The binder covered a surface of the acyl-CoA thioesterase from a Chitinophagaceae bacterium in which an exposed β-strand lay beside a helix and its adjoining loop. The strand offered backbone hydrogen bonds, and the surrounding surface mixed nonpolar side chains with charged ones. All structures and effects on binding described here were inferred by computation, not observed.

The target sequence was: MPSKKHSGKEPAISATIKTEVVCPNDTNPMDLLKGGRLVEWMDIAAAVCAQTHAGTIAVTASINRVDFFEAVKIGAIVTMHANITRSFTTSMEIQVKAYARTVAEGKNFLVSEAYFTFVALDSYGKKTKVMAVLPRGKEEKKQYEAALIRRAKIQVAE

The 64-residue minibinder started as: RKRIELFIPSDSFPGVLLDESADAEFLSKLADLDFSDLEDPGEERTYTIEVNGREIRVRARARR

Co-folded model of the target and the binder:
């Protein structure tokens, strides 16, 4: 087992992009993307990000404060960006931002933002330790610090 | 524009989502929820999703 002097992974290594098209089975009777379906898409993107960082299977432990800013119409192209903000002993916080655009207009609007907590599992299904996040840029460092604050707020609100 | 905050308390997750099959079932059921009729600022609604005999509560609130 190699020992690393600067153990930690930069957020960029696990950054994940997922793109979906809103189809009829994703919508309500008003042809708008169902909020739960959008959260499902965001969680899948977050799971890929979390598993890439951890190198293990990771499962959703909580979904914290999903904000929906704009309705999304059938036929829209939705792009999710998932980035790890911070890891804890066995868990990780993943930020996901979802943007929508129409084919015709080309405008990209932020339509949702959420923070997911994932827990890494070993081959026996037990929680396992996760490599630290090593933030490099100012935004990554800001998110790294903010993640600790968000975690504290979640534990109090429960 | 309308803002909807969704919150799923961690105490609704104890052990349920630490099983890959339960995680998939939860997400499948979650995907059917539609929050578009939650319109009045401050209005709050709770949805219940059952997975493996346990209830997971999904709280949604329209924001001012």
């Amino acid at each position: 087992m190699p020992s690393k002097k600067h153990s930690g992974k930069e957020p960029a290594i696990s950054a994940t992009i997922k793109t979906e098209v809103v189809c009829p089975n994703d919508t309500n009777p008003m042809d708008l993307l169902k909020g739960g379906r959008l959260v499902e898409w965001m969680d899948i993107a977050a799971a890929v990000c979390a598993q890439t960082h951890a190198g293990t299977i990771a499962v959703t432990a909580s979904i914290n404060r999903v904000d929906f800013f704009e309705a999304v119409k059938i036929g829209a192209i939705v792009t999710m960006h998932a980035n790890i903000t911070r890891s804890f002993t066995t868990s990780m916080e993943i930020q996901v931002k979802a943007y929508a655009r129409t084919v015709a207009e080309g405008k990209n609007f932020l339509v949702s933002e959420a923070y997911f907590t994932f827990v890494a599992l070993d081959s026996y299904g037990k929680k396992t330790k996760v490599m630290a996040v090593l933030p490099r840029g100012k935004e990554e460092k800001k998110q790294y610090e903010a993640a600790l604050i968000r975690r504290a707020k979640i534990q109090v609100a429960e | 524009r309308k803002r909807i905050e969704l919150f799923i308390p961690s105490d609704s997750f104890p052990g349920v989502l630490l099983d890959e099959s339960a995680d998939a079932e939860f997400l499948s059921k979650l995907a059917d929820l539609d929050f578009s009729d939650l319109e009045d600022p401050g209005e709050e609604r709770t949805y219940t999703i059952e997975v493996n005999g346990r209830e997971i509560r999904v709280r949604a609130r329209a924001r001012r």

In the starting model, the binder's first strand paired with the target through backbone hydrogen bonds from I4 to F68, L6 to V66 and I8 to I63. Binder F13 rested on target T60, A61 and S62, while the binder's helix and the following loop covered the target's surface from N28 to D43.

Trial 1 combined P9A and L17Y, and predicted affinity decreased. Both sites lay in a binder loop. P9 had only grazed target E158, and alanine made no lasting contact; tyrosine reached target T60 and A61, where L17 had had no steady partner. The added packing did not explain the decline, and the starting design remained the running best.

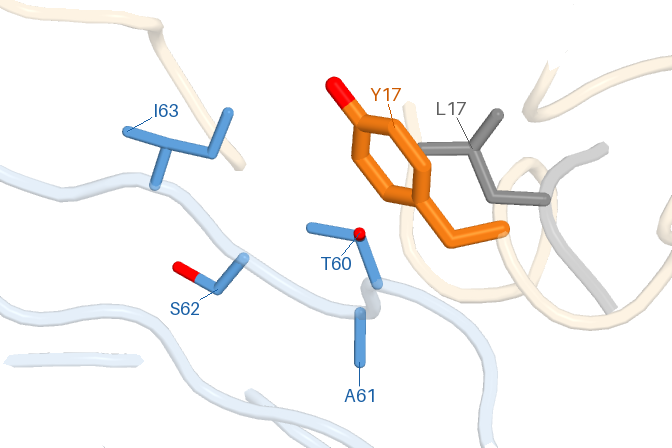
L17Y beside target T60, A61, S62 and I63, with the old side chain in gray, the new one in orange and target residues in blue. Throughout, dashed lines are the polar contacts of just the one model drawn; some don't hold up in repeat predictions, and the text doesn't count them.

In trial 2, K2T with P14E was predicted to be advantageous. K2 had brushed target F68 and F69, but neither new loop residue held a steady contact. Elsewhere, binder D23 gained a hydrogen bond to target T60 and binder L27 met target E40, while binder R3 lost its salt bridge to target D67. The benefit may have been indirect, and both changes were carried forward.

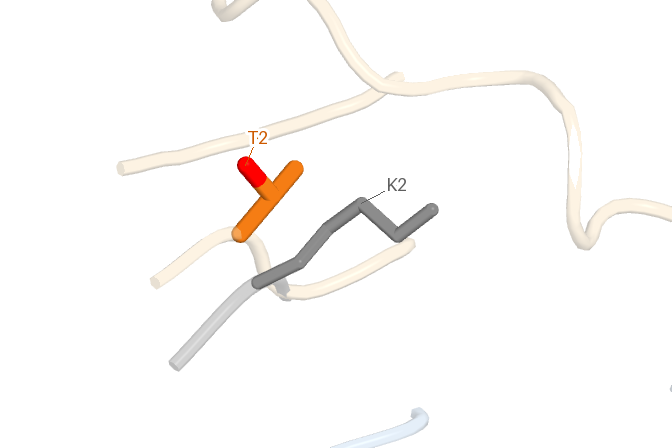
K2T, with no target residue near enough to be drawn.

Trial 3 introduced P9N and L27H, which were computed to be unfavorable. Asparagine in the loop made only a glancing contact with target A61. On the binder helix, L27 had packed against target E40 and D43; histidine packed against E40 and I44 and hydrogen-bonded to D43. Binder D23 lost its bond to target T60, so one polar contact may merely have replaced another.

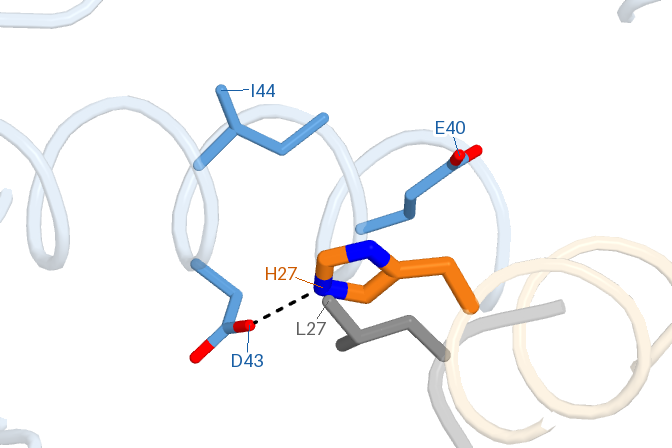
L27H with target E40, D43 and I44.

With E5R alone in trial 4, predicted affinity rose. The glutamate, on the binder's first strand, had lain against target R65 and near the like charge of D67. Arginine still packed on R65, despite their shared charge, and formed a salt bridge with D67. Binder T2 also settled onto target D67 and F69, and binder R3 gained a backbone hydrogen bond to target F68. Turning repulsion from D67 into attraction probably helped secure this end of the strand, and R5 joined the running best.

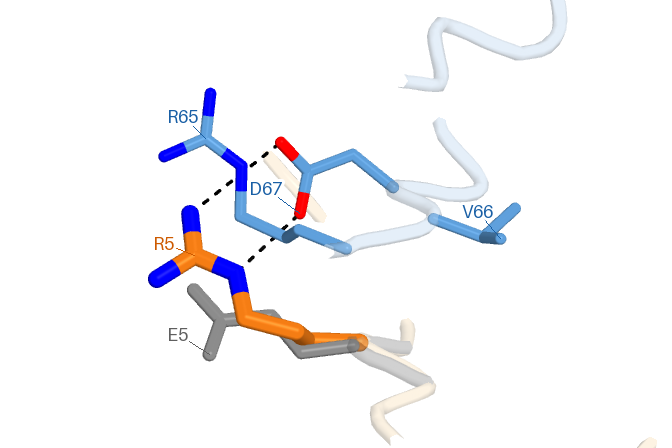
E5R with target R65, V66 and D67.

Trial 5, I4F with I8L, was predicted to be severely damaging. Both strand positions kept their partners, target F68 and I63 respectively, but binder L6 lost its packing on F68 and binder F26 its packing on I63. A bulkier ring or a differently branched chain may have disturbed the neighboring side chains, although the two effects could not be separated.

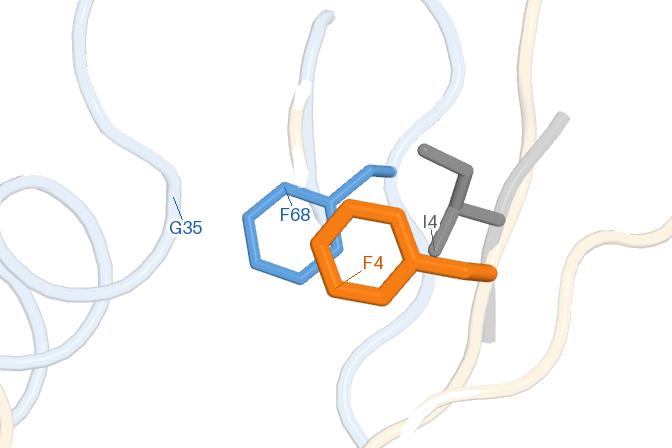
I4F with target G35 and F68.

Predicted affinity fell sharply in trial 6, with P9I and L27Q. Isoleucine scarcely reached target I63, where proline had had no steady contact. Glutamine hydrogen-bonded to target D43 but gave up leucine's packing on E40, and the new contacts of binder T2 and R3 disappeared. As in trial 3, a polar residue at 27 accompanied a decline, but loss of the rigid proline could have contributed both times.

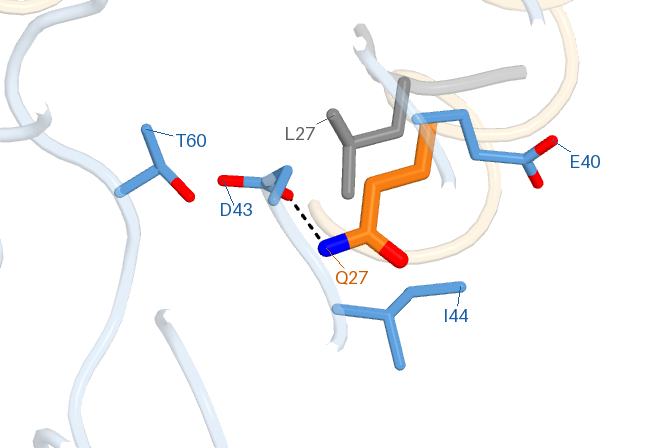
L27Q with target E40, D43, I44 and T60.

The pairing of T2I and F13M in trial 7 was predicted to be tolerated, leaving affinity about level. Isoleucine lost threonine's contacts with target D67 and F69. In the loop after the binder's first strand, methionine touched only A61 and S62, whereas phenylalanine had spanned target T60 to I63. Fewer contacts brought no evident cost, and the running best was unchanged.

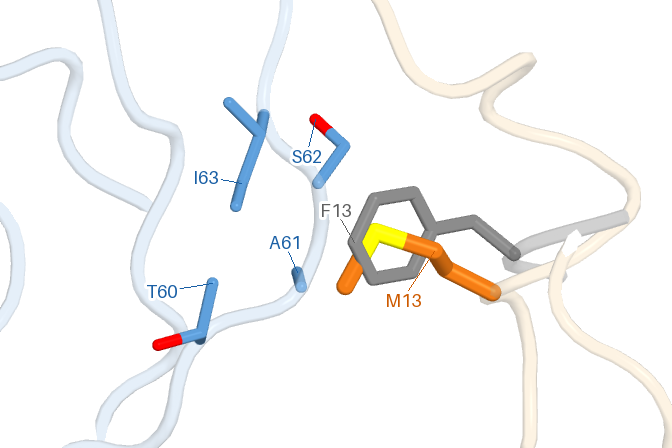
F13M with target T60, A61, S62 and I63.

Trial 8 made R5E and L33A, and the design was expected to be a much weaker binder. Glutamate again faced target D67 in place of a salt bridge, and binder T2 and R3 lost their recent gains. Alanine preserved the loop's backbone hydrogen bond to target G36. The charge reversal fitted the result of trial 4, though shortening L33 may have added to the cost.

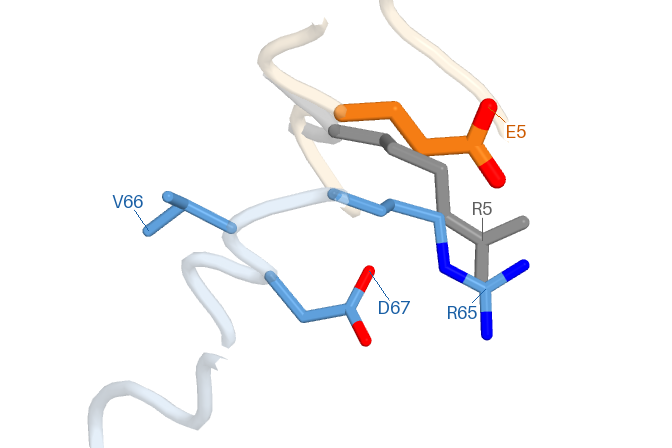
R5E with target R65, V66 and D67.

In trial 9, I8Y and R61D were computed to be strongly unfavorable. Tyrosine left target I63, isoleucine's nonpolar partner, for A61 and S62. Position 61, on the binder's third strand, had no steady target contact before or after. Lost packing on I63 was a plausible cause, but an effect of R61D on the binder's own fold could not be excluded.

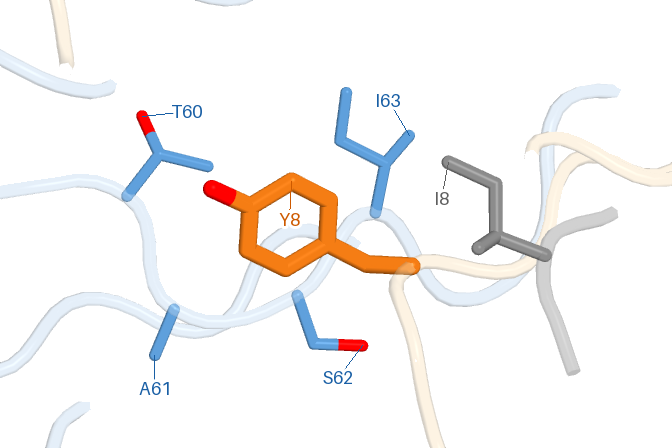
I8Y with target T60, A61, S62 and I63.

Trial 10 tested L6W, and predicted affinity decreased. Leucine, in the middle of the paired strand, had packed on target V66 and F68 and made a backbone hydrogen bond to V66. Tryptophan kept none of these and only skimmed target I57 as the binder shifted position. The large ring apparently did not fit the original arrangement.

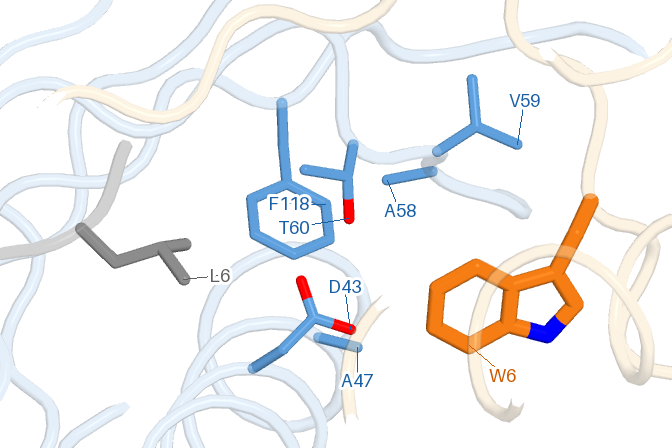
L6W, with the old binder laid onto the new pose, beside target D43, A47, A58, V59, T60 and F118.

I4L, in trial 11, left predicted affinity essentially unchanged. Leucine reproduced both isoleucine's backbone hydrogen bond and its packing against target F68, suggesting that either aliphatic shape suited this site. The running best retained I4.

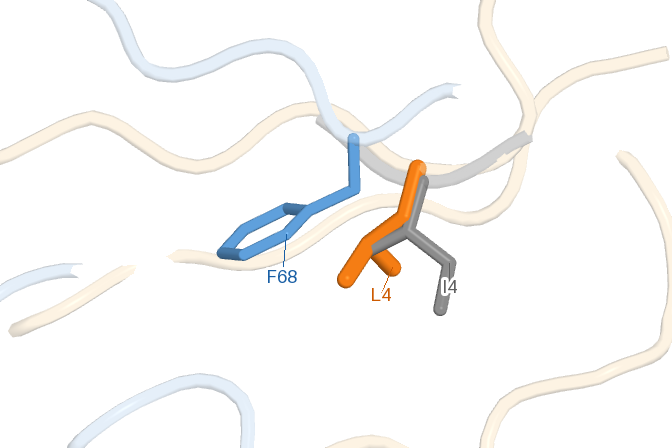
I4L with target F68.

Trial 12 brought R3D and F7L to the first strand and was predicted to be highly damaging. R3 had packed on target F69 and bonded to the backbone of F68, whereas aspartate made only faint contact with either. Position 7 stayed marginal, near target N64. A short acidic side chain may have been a poor cover for F69, though F7L was not tested separately.

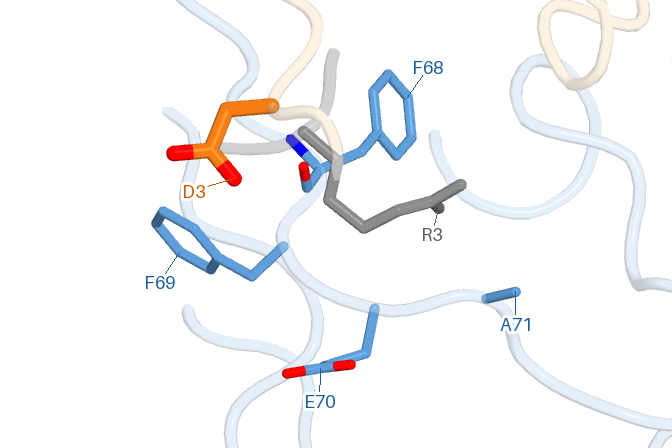
R3D with target F68, F69, E70 and A71.

With L6F in trial 13, predicted affinity fell steeply. Phenylalanine kept leucine's contacts with target V66 and F68 and added V39, but binder T2 lost its packing and R3 its backbone bond. Together with L6W, this suggested that the site had too little room for an aromatic ring, even one that touched more of the target.

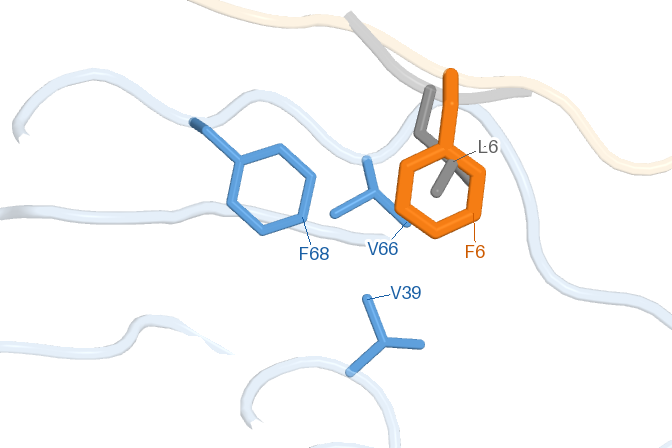
L6F with target V39, V66 and F68.

Trial 14 made F13M on its own, and predicted affinity increased. Methionine packed on target T60, A61 and S62, giving up only phenylalanine's contact with I63. Its flexible chain may have followed this stretch of strand better than a rigid ring. The comparison with trial 7 implied that T2I had masked the benefit, and M13 was carried forward.

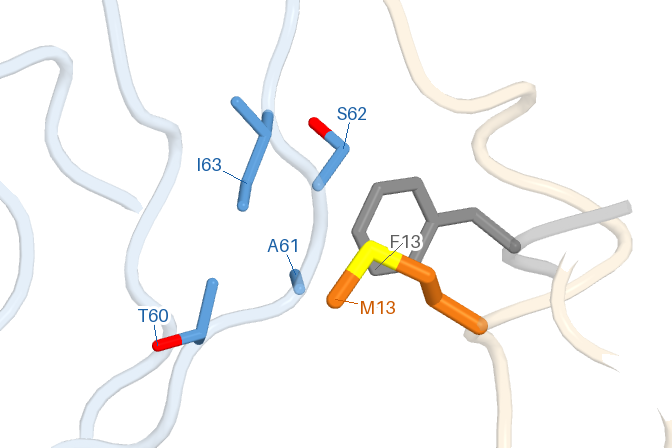
F13M with target T60, A61, S62 and I63.

R5W, in trial 15, was computed to be unfavorable. Tryptophan still lay against target R65 but could not form arginine's salt bridge to D67, and binder T2 and R3 again lost contacts. As with glutamate, packing on R65 seemed insufficient without a positive charge for D67.

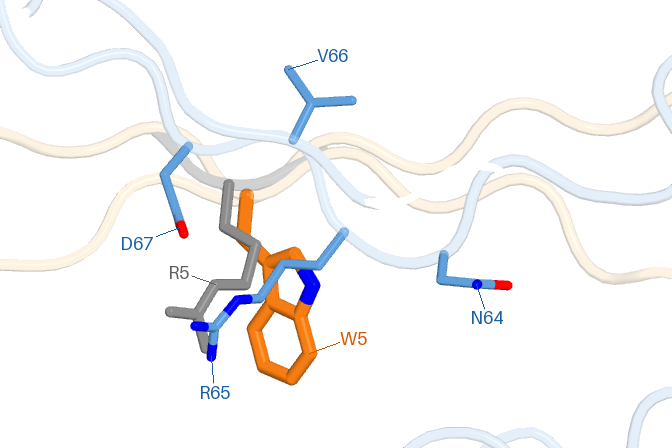
R5W with target N64, R65, V66 and D67.

Trial 16 combined S10R and D23Y, giving a design expected to be a stronger binder. On the binder helix, D23 had sat near the like charge of target D43; tyrosine packed on D43 and hydrogen-bonded to both D43 and T60. Binder L27 also reached target I44. In the loop, serine's slight contacts with target S62 and I154 gave way to an arginine near the like charge of target R151. The contacts pointed to tyrosine as the likelier source of the gain, but neither change was isolated, and both were kept.

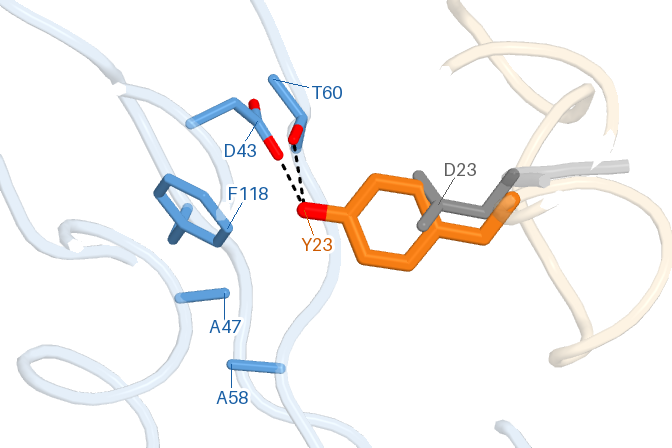
D23Y with target D43, A47, A58, T60 and F118.

The design from trial 16 was the best overall, carrying K2T, E5R, S10R, F13M, P14E and D23Y. Its interface was modelled with confidence, and its predicted affinity was far above that of the start.

Its sequence was: RTRIRLFIPRDSMEGVLLDESAYAEFLSKLADLDFSDLEDPGEERTYTIEVNGREIRVRARARR

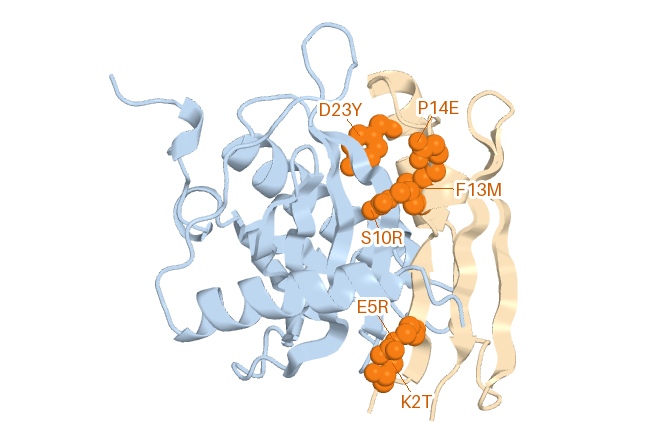
The final complex, with the target in pale blue, the binder in pale orange and the side chains that differ from the start as orange spheres.

For this target, the predictions favored a paired strand with aliphatic side chains: isoleucine or leucine at binder position 4 against target F68, leucine at 6 against V66 and F68, and isoleucine at 8 against I63. They favored arginine at 5 for target D67 and methionine at 13 over target T60 to S62. On the less direct evidence of paired changes, they also favored T2 and R3 beside target F69, tyrosine at 23 bridging target D43 and T60, and leucine at 27 across target E40, D43 and I44. Binder residues 30 to 36 completed the interface, largely untested. The clearest things to avoid were aromatic rings at 6 and loss of the positive charge at 5. Rings at 4 or 8, an acid at 3, polar residues at 27 and replacement of P9 were also suspect, though each was tried only alongside another change.